# Fitting an antibody to an arginine-rich surface

Arginine is a demanding partner: it carries a positive charge, donates hydrogen bonds and has a flat face to cover. The site considered here, on the bacterial UPF0235 protein C3F10_08020, combines several arginines with loops rich in small residues and proline. An antibody Fv has to accommodate both kinds of surface.

Target sequence: MARLSVRVTPRASRDSVEGFDADGTLRVRVTAAPADGAANAAVTKLLARTLDLPGRDIVLVSGATARQKVFEIPVELAEARTRVDAHRNR

Starting Fv: VH: QVQLVQSGAEVKKPGASVKVSCKAFGYTFTNGMMHWVRQAPGQGLEWVGWIFPANGETNYAQKFQGRVTMTRDTSISTAYMELSRLRSDDTAVYYCAREGVDGTGLDIWGQGTMVTVSS VL: DIQMTQSPSSVSASVGDRVTIACRASESIDSDLNWYQQRPGKAPQLLIYAASYLQSGVPSRFSGSGSGTDFTLTINSLQPEDFATYYCQQGAQYPWTFGGGTKLEIK

Modelled complex:
Amino acid sequence: MARLSVRVTPRASRDSVEGFDADGTLRVRVTAAPADGAANAAVTKLLARTLDLPGRDIVLVSGATARQKVFEIPVELAEARTRVDAHRNR
Amino acid sequence: QVQLVQSGAEVKKPGASVKVSCKAFGYTFTNGMMHWVRQAPGQGLEWVGWIFPANGETNYAQKFQGRVTMTRDTSISTAYMELSRLRSDDTAVYYCAREGVDGTGLDIWGQGTMVTVSS
Amino acid sequence: DIQMTQSPSSVSASVGDRVTIACRASESIDSDLNWYQQRPGKAPQLLIYAASYLQSGVPSRFSGSGSGTDFTLTINSLQPEDFATYYCQQGAQYPWTFGGGTKLEIK
């Protein structure tokens, strides 16, 4: 299990994964409203699609109401970076 | 009532350090990011960085890296910003500000703490 | 760093006027732009987030529009309490950056 730091922008024009910052934080954008867990659900779904992982294996562990969120994922961060890069090149 | 209350004004000499406190009321302190923003007299707003109170993670603007330290004490719902090796151009009002749900801007601001650096 | 350019730097207007303030980003920030009002001697207050969404408690005479690099804050039917300085701010990347401000003065 590894911990993936994610920075979320809600109410964006589209769902997208923007890539990693120099500090290892993954920038993501979701169309979901910043209310009632909608952004969290949208980010989880986006990560599942991007990382090719089951949604149930992507667990929010920090930042339920913050822009900065931390998820536990069943792959190492190096592998997550590889999968993000592959997804963005499609 | 949701509010942020900051410590009082400080006068410092160049080379000293200052530590500003920011106490949160009316919301769960660990739920939102806490930002620090400063404003020099008659000037615009400048972002200093953030702390996430839940885990203590920080992110500082490169300009302040190595001189700023942000901390928090969750038992008293208080965030702190310490700026070291003060210079005259650090003279500013320092604000703490909470980031809104899921990153919807800085929705609650402290009243500001004036820090004056003069010889 | 993303530079934010506001125009005009100041504007004189009367109660009841309609005022627009422009903000331009040096690169696309999609819609991750916020607007703040700062009255003299007070902390800034959030008016609009995500370019066009009105913060709770903000009067409906305020509105925002734009995406990408060009954004506008509009104040319809100015009230005496609206004479303040207005700042835009991008939240798309760190460091967060603010526009230089627009001072709205009574004519």
């Amino acid at each position: 299990m590894a911990r993936l730091s994610v920075r979320v922008t809600p109410r964006a024009s589209r769902d997208s994964v923007e890539g990693f910052d120099a500090d290892g934080t993954l920038r993501v954008r979701v169309t979901a409203a910043p209310a009632d867990g909608a952004a969290n659900a949208a980010v989880t779904k986006l990560l599942a699609r991007t990382l090719d992982l089951p949604g149930r294996d992507i667990v929010l562990v920090s930042g339920a109401t913050a822009r900065q969120k931390v998820f536990e994922i069943p792959v190492e961060l190096a592998e997550a970076r590889t999968r993000v890069d592959a997804h963005r090149n499609r | 009532q949701v509010q942020l209350v900051q410590s009082g004004a400080e006068v410092k000499k160049p080379g000293a350090s200052v530590k500003v406190s920011c106490k949160a009321f009316g919301y769960t302190f660990t739920n939102g990011m806490m930002h620090w923003v400063r404003q020099a007299p008659g000037q615009g707003l400048e972002w200093v960085g953030w702390i996430f109170p839940a885990n203590g993670e920080t992110n500082y603007a490169q300009k302040f890296q190595g001189r700023v330290t942000m901390t928090r004490d969750t038992s008293i719902s208080t965030a702190y910003m310490e700026l070291s090796r003060l210079r005259s151009d650090d003279t500013a009002v320092y604000y703490c500000a909470r980031e809104g749900v899921d990153g919807t801007g800085l929705d609650i601001w402290g009243q500001g703490t004036m820090v004056t650096v003069s010889s | 760093d993303i530079q934010m350019t506001q125009s005009p730097s100041s504007v004189s207007a009367s109660v009841g006027d309609r005022v627009t303030i422009a903000c331009r980003a040096s690169e696309s920030i999609d819609s991750d732009l916020n607007w703040y009002q700062q009255r003299p001697g007070k902390a800034p207050q959030l008016l609009i987030y995500a370019a066009s969404y009105l913060q709770s408690g903000v009067p409906s005479r305020f509105s925002g529009s734009g995406s990408g690099t060009d954004f506008t804050l509009t104040i319809n039917s100015l009230q005496p309490e609206d004479f303040a300085t207005y700042y835009c701010q991008q939240g798309a990347q760190y460091p967060w950056t603010f526009g230089g401000g627009t001072k709205l003065e009574i004519k």

All structures and binding outcomes here come from computation, not experiment. HC and LC mark the antibody's heavy and light chains, residues without a chain label belong to the target, and numbering is sequential along each chain. Each round is compared with the working design, the best so far.

## LC Y53I

Problem: LC Tyr53 in CDR-L2 lies against Arg11 and hydrogen-bonds to it. What does isoleucine do here?

Solution: It is predicted to impair binding, and tyrosine stays. No reliable pose emerges, but isoleucine plausibly suits arginine less because it lacks both ring and hydroxyl.

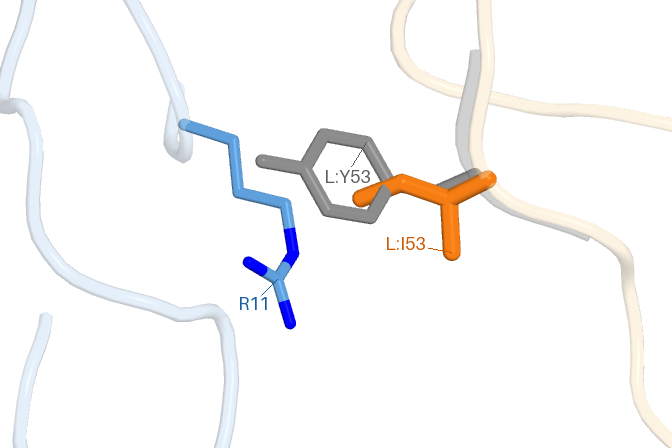
LC Y53I overlaid on the earlier pose beside Arg11, with the old side chain gray, the new one orange and the target blue. Only one of the repeated predictions is pictured each time, with dashes for its possible hydrogen bonds; the text goes by what most predictions agree on, which may be fewer bonds.

## HC G32Y

Problem: HC Gly32 in CDR-H1 only grazes Thr65. How does tyrosine compare?

Solution: The variant ranks higher and becomes the working design. Tyrosine also just grazes Thr65, so the benefit may be indirect. HC Met33 now meets Arg67 and LC Tyr49 meets Arg11, although light-chain hydrogen bonds to Thr9 and Arg67 disappear.

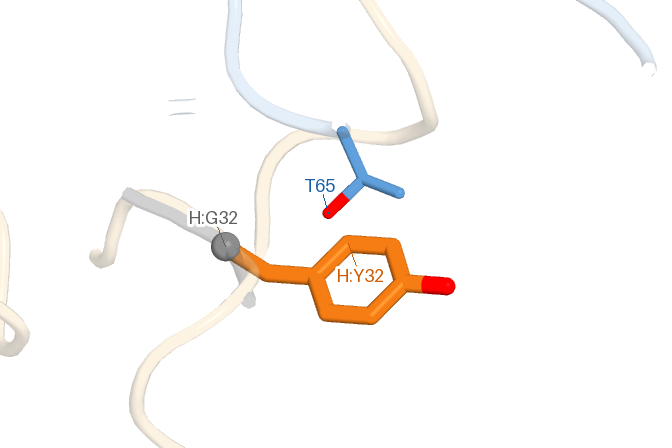
HC G32Y beside Thr65.

## HC F52L

Problem: HC Phe52 in CDR-H2 covers Gly63 and Ala66. What happens with leucine?

Solution: Predicted binding is about the same, and phenylalanine stays. Leucine rests against Gln68 instead, perhaps an even trade.

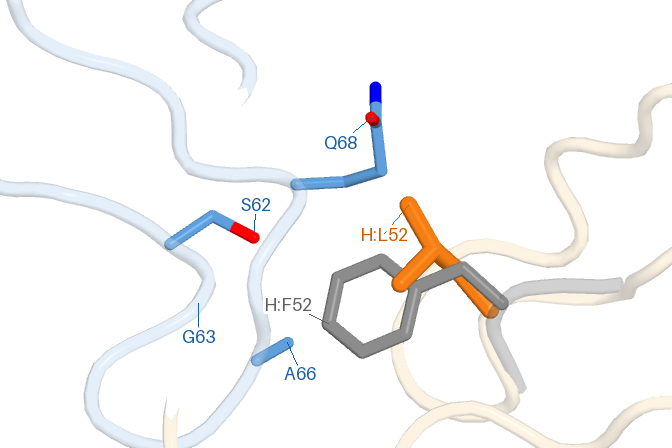
HC F52L with Gly63, Ala66 and Gln68.

## LC S31L

Problem: LC Ser31 in CDR-L1 brushes Arg11, Ala12 and Arg29. What if it becomes leucine?

Solution: The change is predicted to improve binding and is kept. Leucine settles against Ala12 and Ser13, probably covering this loop better than the short serine. HC Met33 loses contact with Arg67, and LC Tyr49 with Arg11.

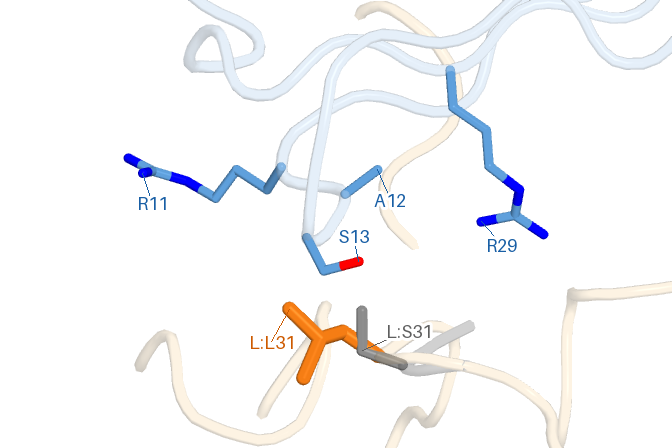
LC S31L with Arg11, Ala12, Ser13 and Arg29.

## HC N31T + LC Y53D

Problem: The backbone of HC Asn31 in CDR-H1 hydrogen-bonds to Thr65, while LC Tyr53 holds Arg11. How do threonine and aspartate fare?

Solution: The pair ranks far lower and is dropped, with no dependable pose. A negative charge may be a poor substitute for a ring against Arg11, but neither change is isolated.

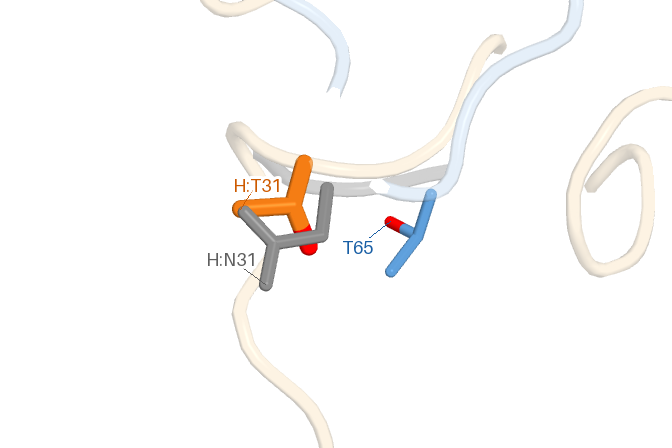
HC N31T beside Thr65.

## HC W50P

Problem: HC Trp50 in CDR-H2 rests on Gln68. What does proline do?

Solution: The variant is predicted to bind more weakly, so tryptophan stays. Proline makes no lasting contact, and HC Met33 leaves Ala66. Losing the broad ring probably outweighs contacts gained elsewhere.

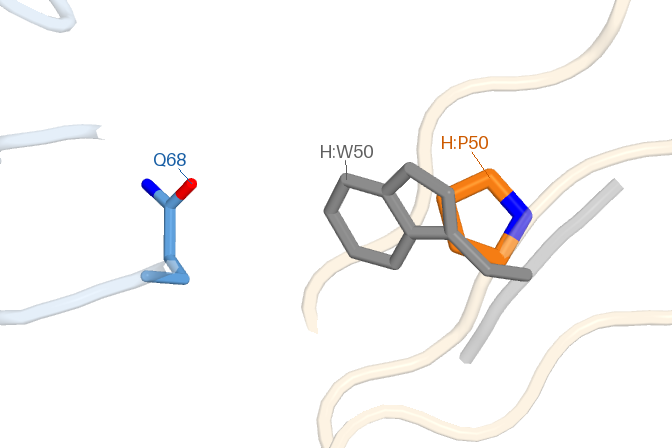
HC W50P beside Gln68.

## HC G103Q

Problem: HC Gly103 in CDR-H3 hydrogen-bonds to Arg67 through its backbone. What follows from glutamine?

Solution: It is predicted to impair binding greatly and is discarded. The pose is uncertain; the loop may need glycine's flexibility or lack room for a side chain.

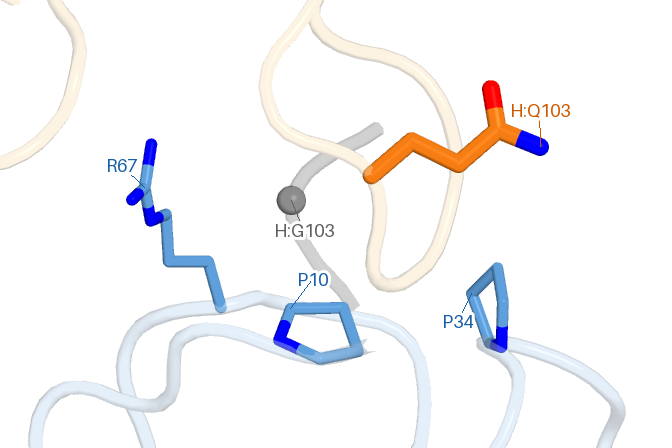
HC G103Q with Pro10, Pro34 and Arg67.

## HC E57R

Problem: HC Glu57 in CDR-H2 sits near the likewise negative Asp23. What does reversing its charge do?

Solution: The ranking is essentially unchanged, and glutamate stays. Arginine forms a salt bridge with Asp23, whose benefit may be offset by the cost of shedding water.

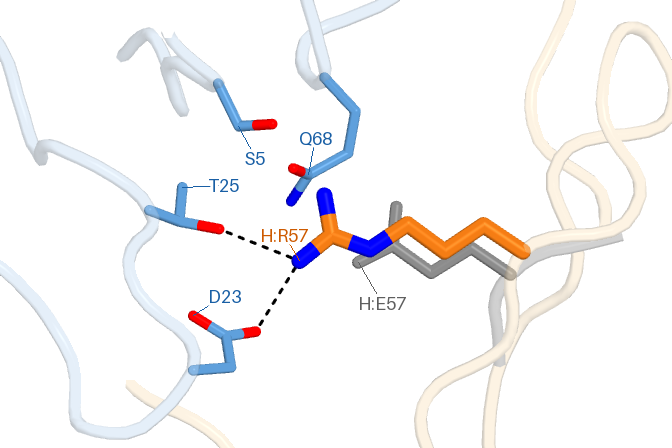
HC E57R with Ser5, Asp23, Thr25 and Gln68.

## LC A92Y

Problem: LC Ala92 in CDR-L3 scarcely reaches Arg29, on a target strand. How does tyrosine fare?

Solution: This variant is predicted to bind more tightly and is carried forward. Tyrosine lies against Arg29, likely offering a broad surface that a methyl group cannot.

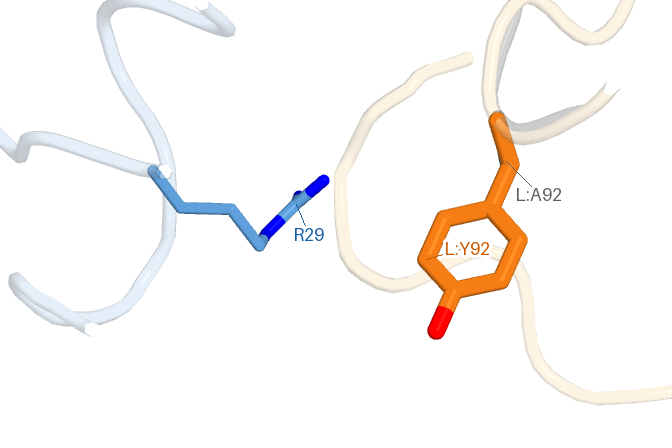
LC A92Y beside Arg29.

## HC D102Y + HC T104W

Problem: In CDR-H3, HC Asp102 forms a salt bridge with Lys69, contacts Pro34 and Ala39, and pairs backbones with Thr65. HC Thr104 also contacts Pro34. What do two aromatics do here?

Solution: They rank far lower and are dropped. No trustworthy pose results; crowding and the missing charge are both possible causes.

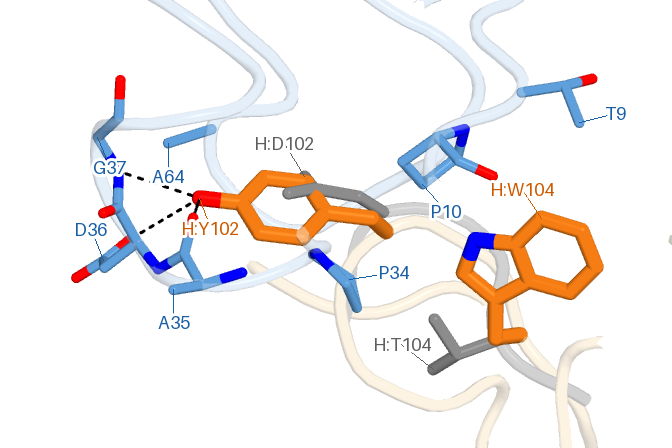
HC D102Y + HC T104W with Pro10, Pro34 and Ala64.

## HC M33V + HC D102Q

Problem: HC Met33 in CDR-H1 contacts Ala66 and Gln68, while HC Asp102 pairs with Lys69. How do valine and glutamine compare?

Solution: Together they are predicted to impair binding, and neither is kept. Glutamine hydrogen-bonds to Asn40, Lys69 and the Ala64 backbone, but the salt bridge is gone and valine hardly reaches its neighbours. Either loss could outweigh the added bonds.

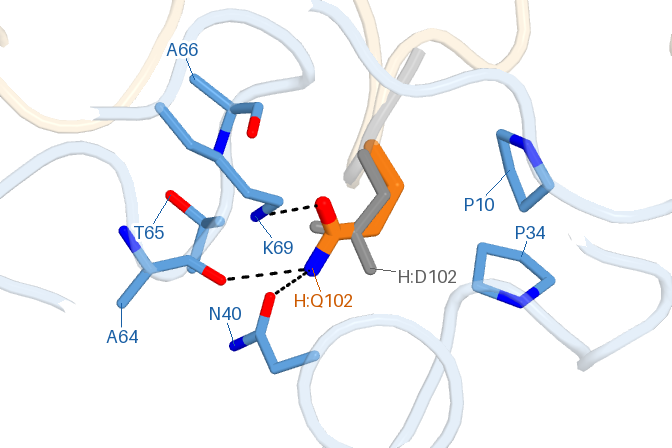
HC D102Q with Asn40, Ala64, Thr65 and Lys69.

## HC G103Y + LC A50Q

Problem: The HC Gly103 backbone bonds to Arg67, and LC Ala50 in CDR-L2 sits against Arg11. What if they become tyrosine and glutamine?

Solution: The variant is predicted to bind much more weakly and is set aside. Its pose is unresolved. The result fits a need for glycine at HC position 103, though LC A50Q may contribute.

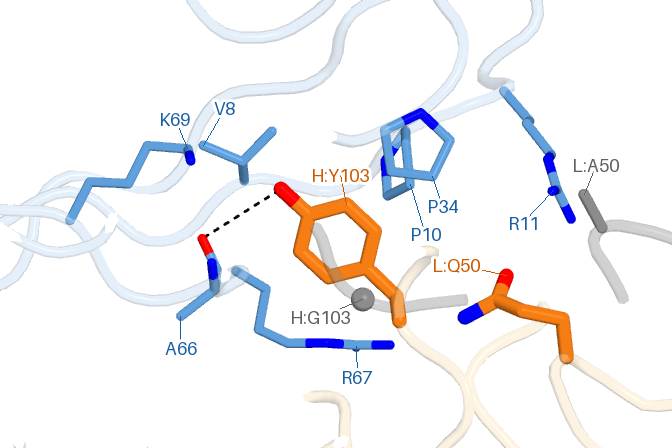
HC G103Y + LC A50Q with Arg11, Pro34 and Arg67.

## LC Y94G

Problem: LC Tyr94 in CDR-L3 lies against Arg7. What does removing its side chain do?

Solution: The design ranks lower, so tyrosine stays. Glycine has no persistent contact, and uncovering Arg7 probably costs more than new CDR-H3 contacts with Pro10 and Pro34 return.

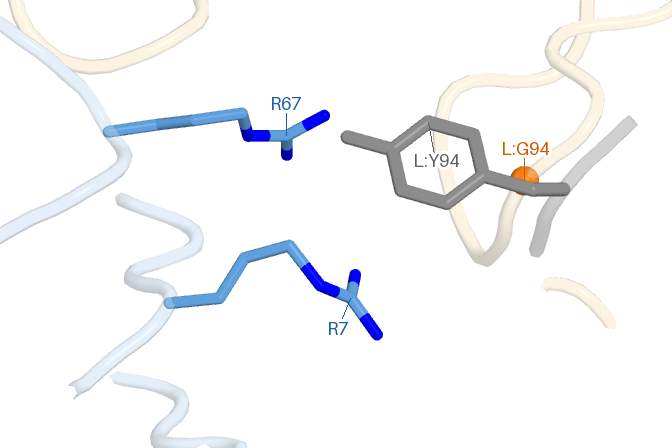
LC Y94G with Arg7 and Arg67.

## HC A54E + LC W96E

Problem: HC Ala54 in CDR-H2 has no stable target contact, and LC Trp96 in CDR-L3 skims Arg67. What happens with glutamate at both?

Solution: The pair is predicted to improve binding and joins the working design. HC Glu54 hydrogen-bonds to Ser62, while LC Glu96 only skims Arg67. CDR-H3 gains contacts with Pro10 and Pro34, giving up Ala39 and its backbone bond to Arg67. Added negative charge may suit this basic site, but neither change can be credited alone.

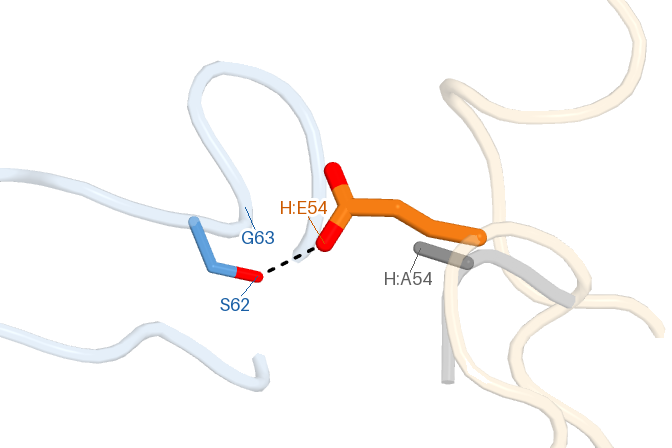
HC A54E with Ser62 and Gly63.

## LC Y92F

Problem: LC Tyr92 covers Arg29, and its backbone now hydrogen-bonds to Arg7 and Arg27. What does removing its hydroxyl do?

Solution: Phenylalanine ranks lower, and tyrosine stays. The ring still covers Arg29, but those backbone bonds vanish, as does the salt bridge from LC Asp32 to Arg29. The hydroxyl may help position the loop.

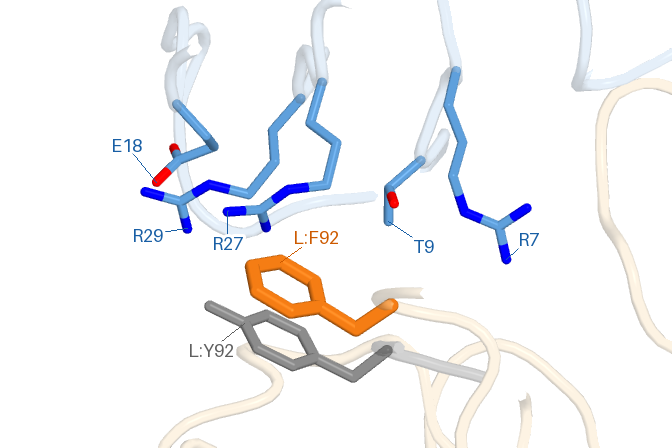
LC Y92F with Arg7, Arg27 and Arg29.

## LC Q93S

Problem: LC Gln93 in CDR-L3 lightly touches Arg7 and Arg27. How does serine compare?

Solution: Predicted binding holds about level, and glutamine stays. Serine's contact is just as faint, suggesting that this side chain contributes little.

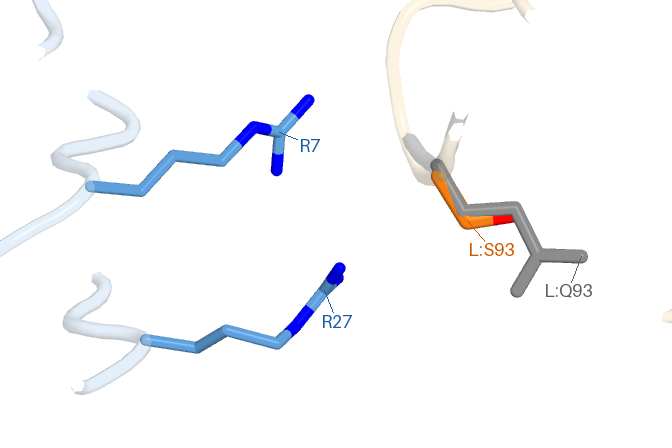
LC Q93S with Arg7 and Arg27.

## LC A50V + LC Y53S

Problem: LC Ala50 and LC Tyr53 both press against Arg11, the tyrosine also hydrogen-bonding to it. What do valine and serine do?

Solution: They are predicted to impair binding severely and are dropped. Valine retains contact, and serine keeps a hydrogen bond without the packing. As in earlier rounds, the missing ring is a likely cause, though valine's effect is not isolated.

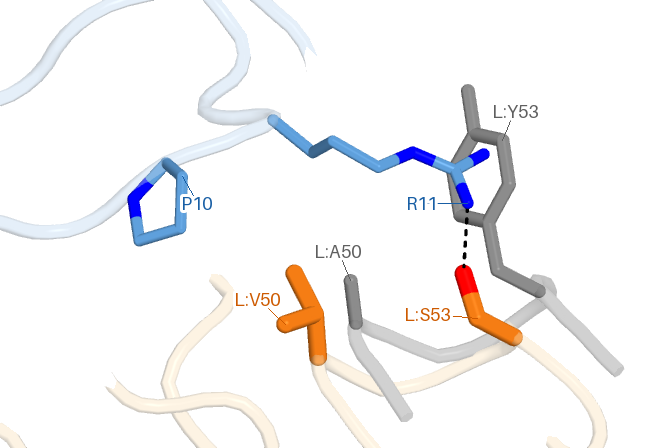
LC A50V + LC Y53S with Pro10 and Arg11.

## HC G100N

Problem: HC Gly100 in CDR-H3 makes glancing contact with Thr65. What does asparagine do?

Solution: It ranks far lower, and glycine stays. The contacts change little and do not explain this; the loop's shape may depend on glycine.

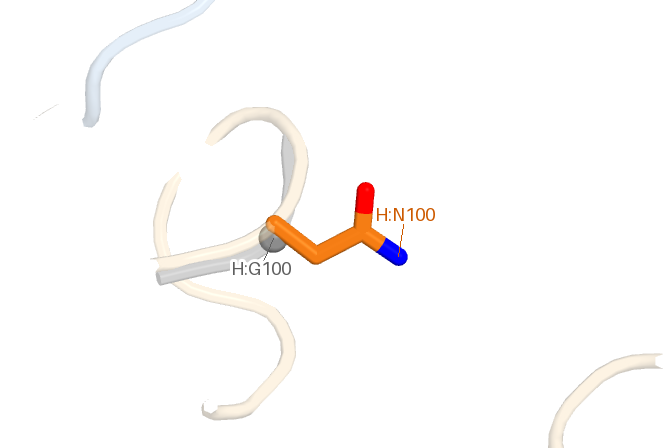
Close-up of HC G100N.

## What this target wants from a binder

The best design carries HC G32Y + HC A54E + LC S31L + LC A92Y + LC W96E. It ranks far higher than the start, and its interface is predicted with confidence.

Its sequence: VH: QVQLVQSGAEVKKPGASVKVSCKAFGYTFTNYMMHWVRQAPGQGLEWVGWIFPENGETNYAQKFQGRVTMTRDTSISTAYMELSRLRSDDTAVYYCAREGVDGTGLDIWGQGTMVTVSS VL: DIQMTQSPSSVSASVGDRVTIACRASESIDLDLNWYQQRPGKAPQLLIYAASYLQSGVPSRFSGSGSGTDFTLTINSLQPEDFATYYCQQGYQYPETFGGGTKLEIK

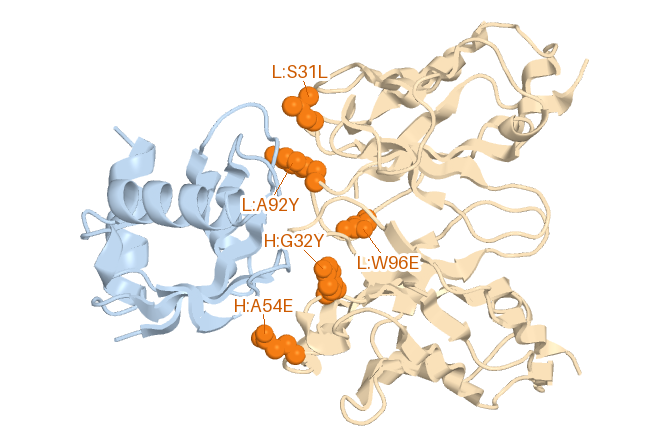
The whole complex, with the target pale blue, the binder pale orange and side chains that differ from the start as orange spheres.

The predictions favor tyrosines against the arginines: LC Tyr53 on Arg11, LC Tyr92 on Arg29 and LC Tyr94 on Arg7. Acidic side chains complement them, with LC Asp30 and LC Asp32 at Arg29 and HC Asp102 at Lys69. HC Glu54 and LC Glu96 are favored as a pair.

Elsewhere, the models favor nonpolar side chains large enough to reach the surface: LC Leu31 at Ala12 and Ser13, HC Trp50 at Gln68, and probably HC Met33 at Ala66. HC Tyr32 seems to help indirectly, while HC positions 52 and 57 and LC position 93 tolerate the alternatives tried.

The predictions argue against removing the tyrosines that cover arginines, replacing HC Gly100 or HC Gly103, and filling CDR-H3 with bulky rings. An extra hydrogen bond or salt bridge does not by itself ensure tighter predicted binding.